Designing a minibinder against 5-formyltetrahydrofolate cyclo-ligase

The target is 5-formyltetrahydrofolate cyclo-ligase from Verrucomicrobiota.

Target sequence: MCTLLEQQAIWQEAEAVLFYLPAGTEPDIAPLLTKALSEGKTVAIPRYVSEQNYYEARRIKDSEHDVVPGQFSMREPHPGCALVALNQLDLALVPGVGFDLNGCRLGRGQGYYDRLLAQVPGHKCGIAFEWQIVKEIPWEPHDIRLNSILTPTRWHIVVS

Starting binder: MSEQEILNIAYYEILEEYLELKKRNKKVSKKAFEELKEKYLKKYGKPGFIEKIKELFEKLKESN

Predicted starting complex, target first:
Amino acid sequence: MCTLLEQQAIWQEAEAVLFYLPAGTEPDIAPLLTKALSEGKTVAIPRYVSEQNYYEARRIKDSEHDVVPGQFSMREPHPGCALVALNQLDLALVPGVGFDLNGCRLGRGQGYYDRLLAQVPGHKCGIAFEWQIVKEIPWEPHDIRLNSILTPTRWHIVVS
Amino acid sequence: MSEQEILNIAYYEILEEYLELKKRNKKVSKKAFEELKEKYLKKYGKPGFIEKIKELFEKLKESN
């Protein structure tokens, strides 16, 4: 799946990319993160700010030293990492519990991640295993719609 | 069929059935959720699968 994205203009032209740190049933995009760092792209990771119930994005330069244990058994960027302005993010690699081919996503929790993504102007690519692609995710007006979905076997462009 | 292929089938079935229930009732009731969980733990639950299936159900519960 990493090779499929690396061939696309949205990857090749992106200068600042929002990544996720894989957990459980999420696809492991570590090779793609390593590639982004080697190409000199800004790599940003979400960090949940529990006091205000929102996500911020922080730049990492070294996945081993800039990543620490976070809330809910999830890893996050070290608090000392520099903030990245969300409006600078060209590409977001988006995890989810499930996806449909209309760009709808079943996320986790109370929509805090959707609020983060609403502030990102760049291309939003859902990262999924094939089993996470379902017939239909119930759509709600405040949900963020993805621009594409990447699986191990295909890159699907969402057509509106 | 490999064990990972069997687990992926279980994941897909769980996800599709959960979403079908969610379409009927904006939110899956606690009773319906637990019944779905017990159904799939019985159907696919073996050493190595149990914790992975439970992990998916925890993610679905957070989404509910």
């Amino acid at each position: 799946m990493c090779t499929l994205l690396e061939q696309q203009a949205i990857w090749q032209e992106a200068e600042a990319v929002l990544f996720y740190l894989p957990a459980g049933t999420e696809p492991d995009i570590a090779p793609l993160l390593t590639k982004a760092l080697s190409e000199g792209k800004t790599v940003a990771i979400p960090r949940y700010v529990s006091e205000q119930n929102y996500y911020e994005a922080r730049r990492i330069k070294d996945s081993e030293h800039d990543v620490v244990p976070g809330q809910f058994s999830m890893r996050e960027p070290h608090p000392g990492c520099a903030l990245v302005a969300l409006n600078q993010l060209d590409l977001a690699l988006v995890p989810g519990v499930g996806f449909d081919l209309n760009g709808c996503r079943l996320g986790r929790g109370q929509g805090y991640y959707d609020r983060l993504l609403a502030q990102v102007p760049g291309h939003k690519c859902g990262i999924a295993f094939e089993w996470q692609i379902v017939k239909e995710i119930p759509w709600e007006p405040h949900d963020i719609r993805l621009n594409s979905i990447l699986t191990p076997t295909r890159w699907h462009i969402v057509v509106s | 069929m490999s064990e990972q292929e069997i687990l992926n089938i279980a994941y897909y079935e769980i996800l599709e059935e959960y979403l079908e229930l969610k379409k009927r009732n904006k939110k899956v009731s606690k009773k319906a959720f637990e019944e779905l969980k017990e159904k799939y733990l019985k159907k696919y639950g073996k050493p190595g699968f149990i914790e992975k299936i439970k992990e998916l159900f925890e993610k679905l519960k957070e989404s509910n």

Every structure and binding outcome here is a computational prediction, with no assay behind it.

Problem: What happens with Y12M in the binder's first helix and K59Q in its third?

Solution: The mutant underperforms in silico, so the starting design stays. Y12 rests against the target's W131, and K59 hydrogen-bonds to the target's T25 and A23 backbone. The mutant has no reliable pose to show what becomes of these contacts, and neither change can be singled out.

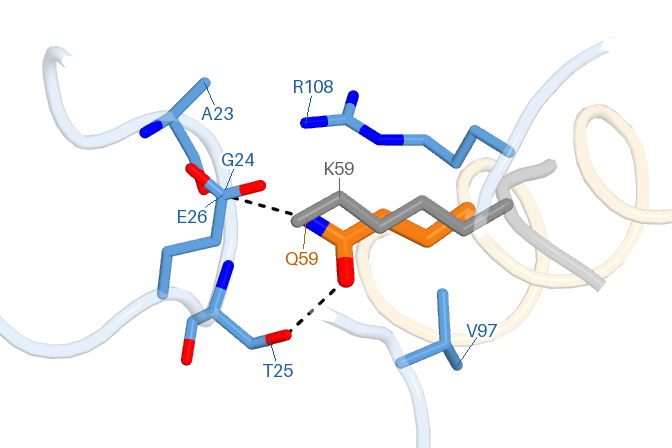
K59Q near target residues A23, T25 and R108, with the old side chain gray, the new one orange and the target blue. These views use one predicted model apiece and draw its polar contacts as dashes; only those that persist from model to model count as bonds in the text.

Problem: How does the binder respond to Y18E and L19Y in its first helix?

Solution: Binding is predicted to be greatly impaired, and both are dropped. Y18 only grazes the target's L106, while L19 nestles against its V134 and I137. The new pose is uncertain, but a charge and a bulkier ring may both suit this greasy surface poorly.

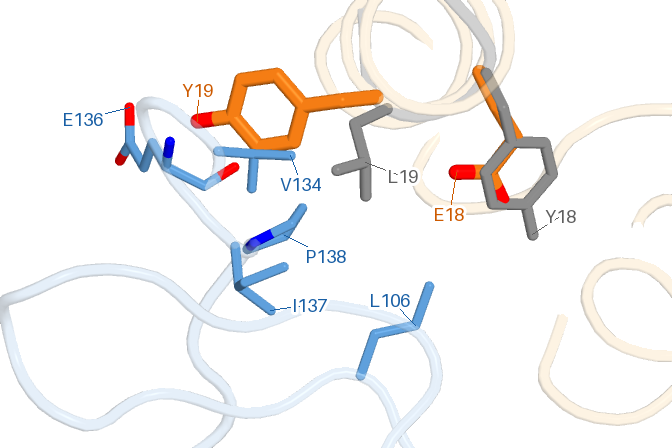
Y18E and L19Y near target residues L106, V134 and I137.

Problem: What follows from Y11L in the binder's first helix and E55R in its third?

Solution: This mutant outperforms the start in silico and becomes the best design so far. Y11 lies against the target's T25 and W131, whereas L11 keeps only W131, which binder L15 stops touching. R55, like E55, merely brushes target T25. Leucine may be an adequate hydrophobic partner for the tryptophan, but the contacts neither explain the gain nor divide the credit.

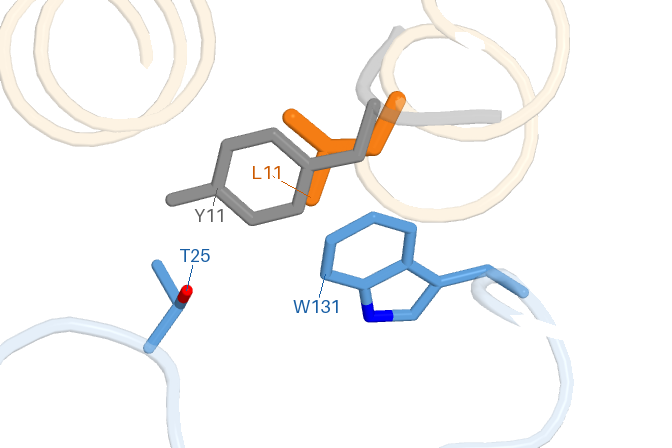
Y11L beside target residues T25 and W131.

Problem: What does S63G do near the end of the binder's third helix?

Solution: It is computed to be strongly unfavorable and is discarded. S63 touches the target's L106 and hydrogen-bonds to its G107 backbone, while the mutant has no dependable pose. Glycine plausibly removes the packing and loosens the helix.

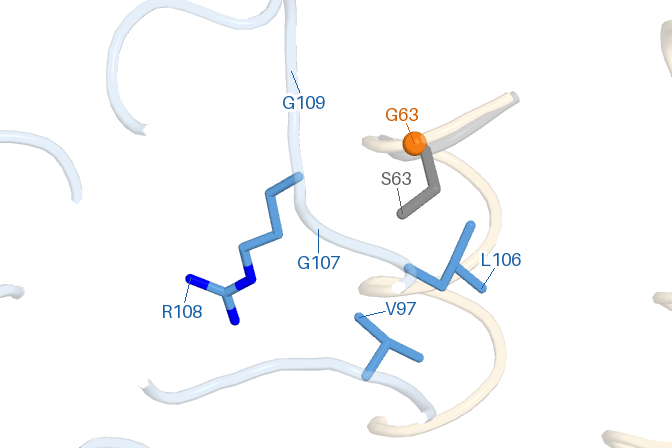
S63G near target residues L106 and G107.

Problem: What is the effect of K59P, also in the binder's third helix?

Solution: The change is predicted to improve binding and joins the best design so far. K59 hydrogen-bonds to the target's T25 and lies against V97 and R108, bringing two positive charges together. P59 keeps the V97 contact without the charge. Binder L15 also gains target V97, while binder S63 loses its bond to G107. Proline often disturbs helices, but relief from repulsion may outweigh that here.

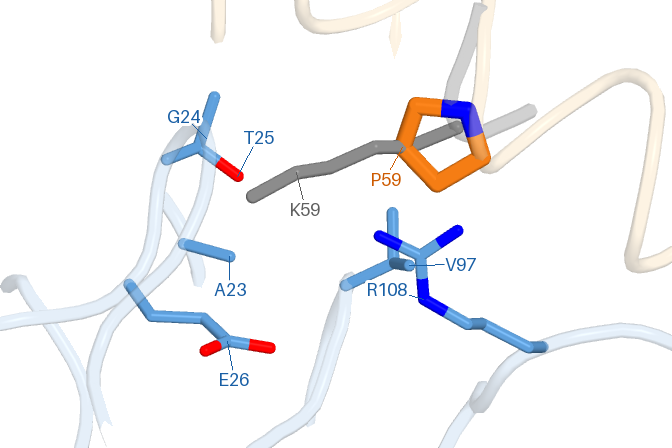
K59P near target residues T25, V97 and R108.

Problem: How does K23R fare in the binder's first helix?

Solution: It underperforms in silico and is not kept. K23 forms a salt bridge with the target's E136, but R23 finds no lasting partner. Despite the same charge, arginine's broader tip may sit less well against this loop.

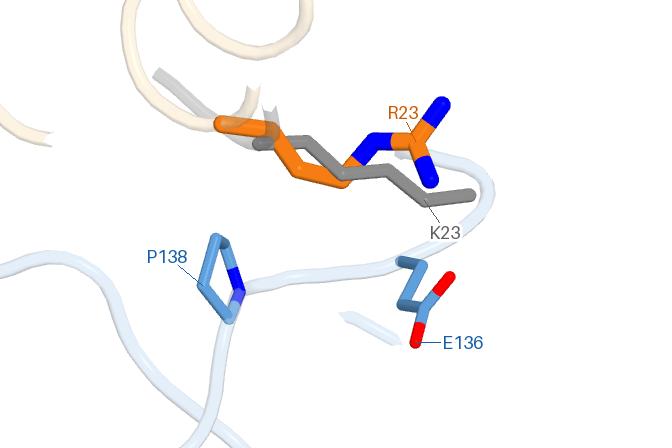
K23R beside target residues E136 and P138.

Problem: What comes of L11K and Y12Q, neighbors in the binder's first helix?

Solution: The pair is computed to be highly unfavorable and is set aside. Both original residues cover the target's W131, and Y12 also reaches V134. No trustworthy pose emerges, perhaps because two flexible polar side chains cover this hydrophobic patch poorly.

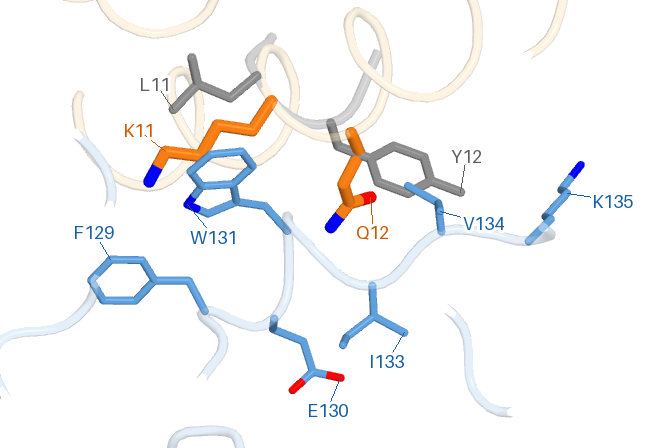
L11K and Y12Q near target residues W131 and V134.

Problem: What happens when the binder's first helix receives L15M?

Solution: Predicted binding is severely impaired, so leucine stays. L15 sits among the target's V97, Q132 and V134, and the methionine mutant cannot be placed with confidence. Both residues are hydrophobic, which suggests that leucine's compact, branched shape matters.

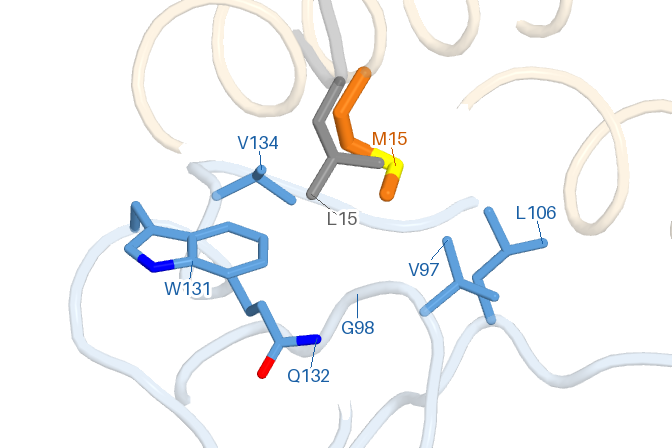
L15M among target residues V97, Q132 and V134.

Problem: How do Y12L in the binder's first helix and S63A in its third perform together?

Solution: They underperform in silico and are dropped. Y12 spans the target's W131 and V134, but L12 reaches only W131. A63 keeps serine's contact with target L106. The shorter reach at position 12 is a plausible cause, though it is not isolated.

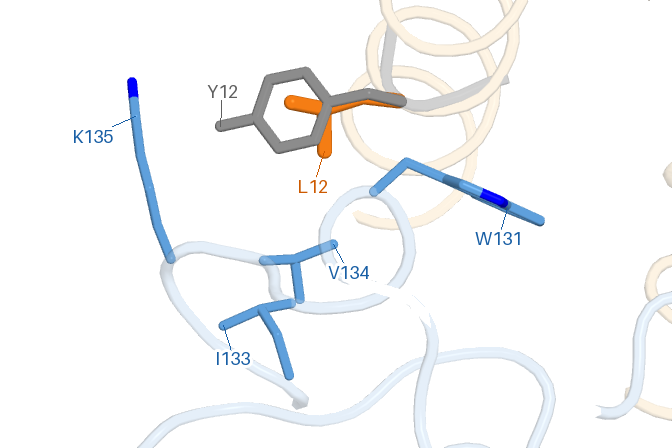
Y12L beside target residues W131 and V134.

Problem: What results from pairing L11M with L15M in the binder's first helix?

Solution: The mutant is computed to be very unfavorable, and both leucines remain. M11 still meets the target's W131, while M15 keeps V97 and V134 but loses Q132. Binder S63 regains its bond to G107, yet binder L56 and L60 leave W131 and V97, respectively. L15M alone is similarly costly, so it may account for the loss.

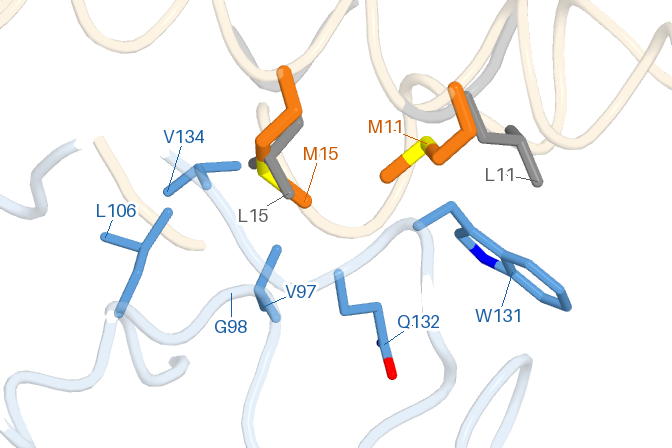
L11M and L15M near target residues V97, W131, Q132 and V134.

Problem: What about L11F in the binder's first helix with L56A in its third?

Solution: This mutant underperforms badly in silico and is discarded. Both leucines press against the target's W131, and the mutant's pose is unresolved. Phenylalanine may crowd the tryptophan, or alanine may leave a gap beside it.

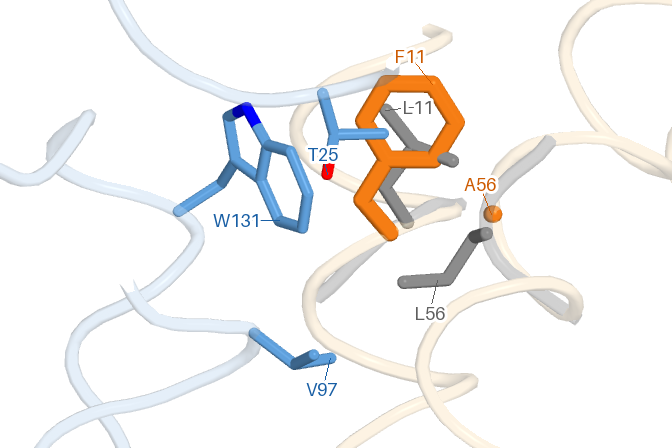
L11F and L56A around target residue W131.

Problem: How does the binder take E16Q in its first helix and L56E in its third?

Solution: They are predicted to impair binding and are not adopted. Q16 keeps glutamate's packing and backbone hydrogen bond with the target's K135 but loses V134. E56 retains target W131, adding T25 and a backbone hydrogen bond with R108. The binder shifts: its L15 gains W131 and its F57 gains V97, while its P59 leaves V97 and its S63 leaves L106. The new contacts apparently fail to repay the old ones.

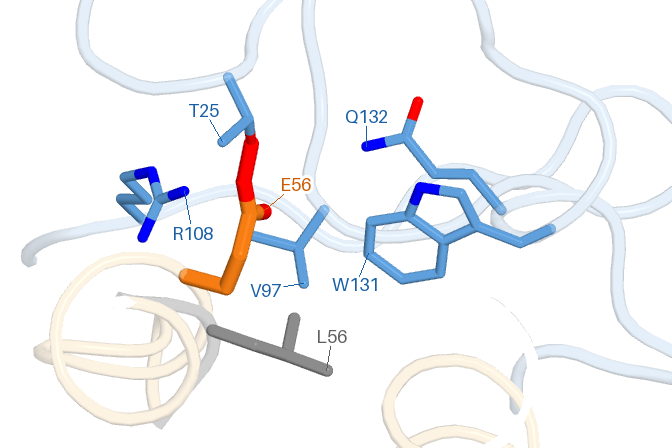
L56E near target residues T25, R108 and W131.

Problem: What does Y12H do in the binder's first helix?

Solution: It is computed to be favorable and enters the best design so far. H12 preserves tyrosine's contacts with the target's W131 and V134 and adds hydrogen bonds to the backbone of W131 and I133. The smaller ring seems to put its nitrogens within bonding reach while still offering a flat face for packing.

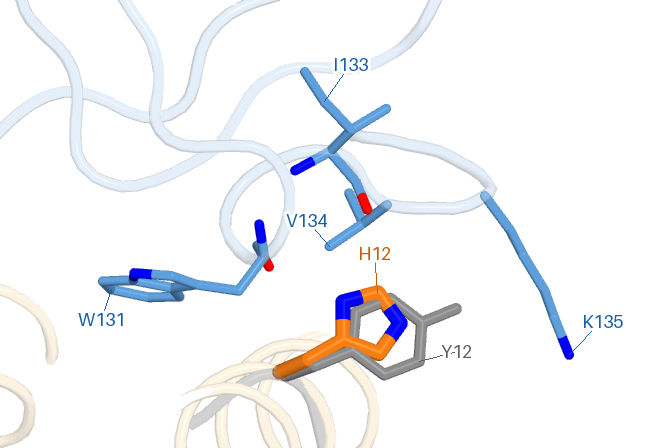
Y12H beside target residues W131, I133 and V134.

Problem: What follows from L11Y and L15R in the binder's first helix?

Solution: The pair is predicted to impair binding sharply and is dropped. L11 contacts the target's W131, and L15 its V97, Q132 and V134, but the mutant yields no credible pose. Since the starting design accommodates Y11, a long, charged arginine between the valines is the likelier cause.

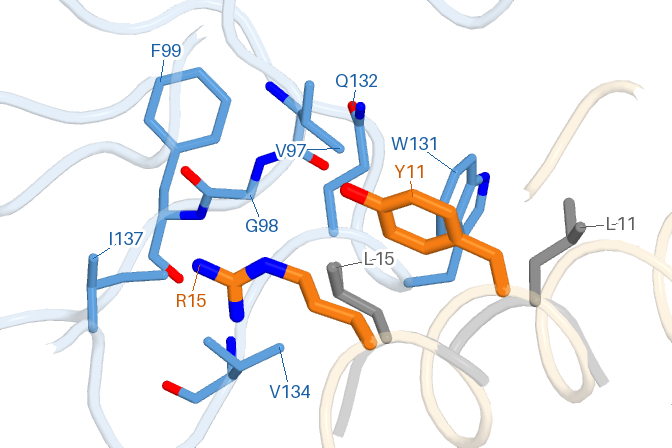
L11Y and L15R near target residues V97, W131 and V134.

Problem: How do Y18F in the binder's first helix and E62D in its third affect it?

Solution: They are computed to be about neutral, and the best design so far stands. Y18 now rests on the target's L106, which F18 only skims. D62 preserves glutamate's packing and salt bridge with target R108, and binder L56 picks up target T25. Either acid seems able to pair with the arginine.

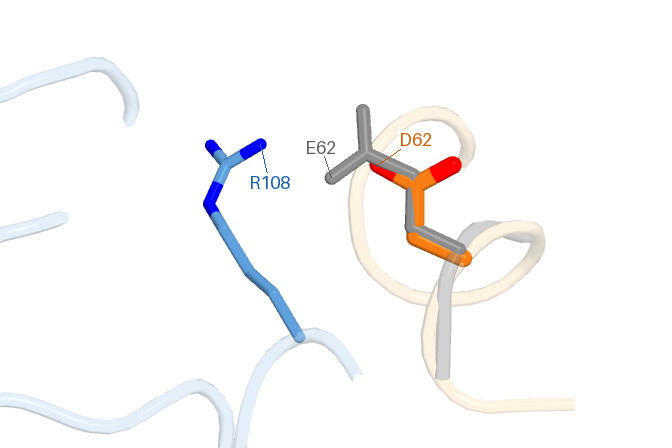
E62D beside target residue R108.

Problem: What is the effect of K23I in the binder's first helix?

Solution: Predicted binding is essentially unchanged, and lysine stays. K23 pairs with the target's E136 and touches P138. I23 gives up the salt bridge but lies against both residues, and binder K22 also gains P138. Packing can apparently replace the charge pair, whereas R23 holds neither kind of contact.

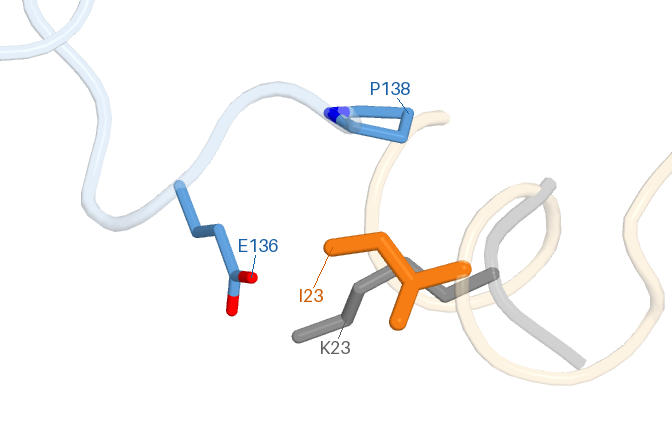
K23I beside target residues E136 and P138.

Problem: What happens with K22E in the binder's first helix?

Solution: The mutant underperforms by a wide margin in silico and is not kept. K22 only brushes the target's L106 and E140, and E22 only its P138. Yet binder L60 loses V97, binder S63 loses L106, and binder E62 loses its salt bridge to R108. Repulsion from target E140 may unsettle the interface, although such faint local contacts cannot establish that.

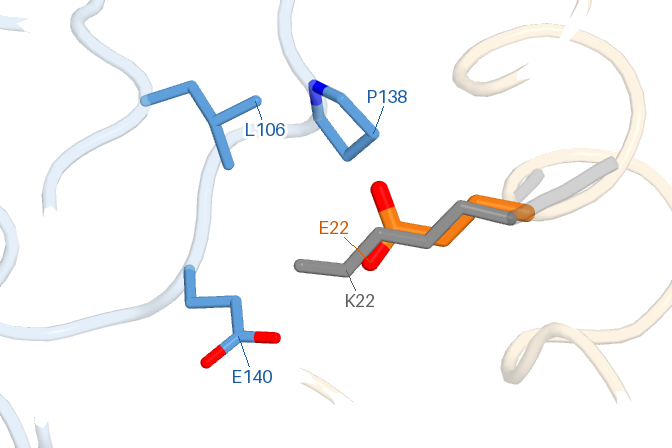
K22E near target residues L106, P138 and E140.

The best design overall carries Y11L, Y12H, E55R and K59P. It far outperforms the start in silico, with a confidently modelled interface.

Final binder: MSEQEILNIALHEILEEYLELKKRNKKVSKKAFEELKEKYLKKYGKPGFIEKIKRLFEPLKESN

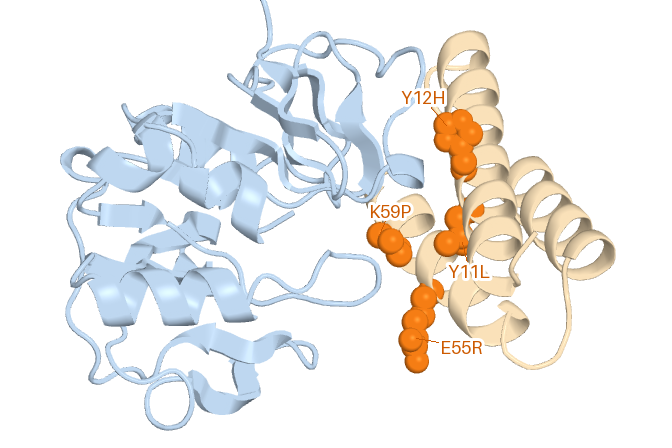
The final complex, with the target pale blue, the binder pale orange and the changed side chains as orange spheres.

The predictions favor a closely fitted hydrophobic center. Binder N8, L11, H12 and L56 surround the target's W131, with histidine both packing and bonding to the backbone. Binder L15 fits among target V97, Q132 and V134, L19 covers V134 and I137, and P59 and L60 meet V97. Leucine is preferred at position 15, and uncharged proline over lysine at 59, beside target R108.

Around that center, the modelled interface has binder E16 bonding to the target's K135 backbone, an acid at 62 pairing with R108, and Y18 and a small side chain at 63 touching L106. Position 23 takes lysine or isoleucine against target E136 and P138.

The predictions argue against methionine at binder position 15, glutamate at 22, arginine at 23 and glycine at 63. Less certainly, since those changes come in pairs, they also disfavor charges at 11, 15, 18 and 56 and extra bulk at 19.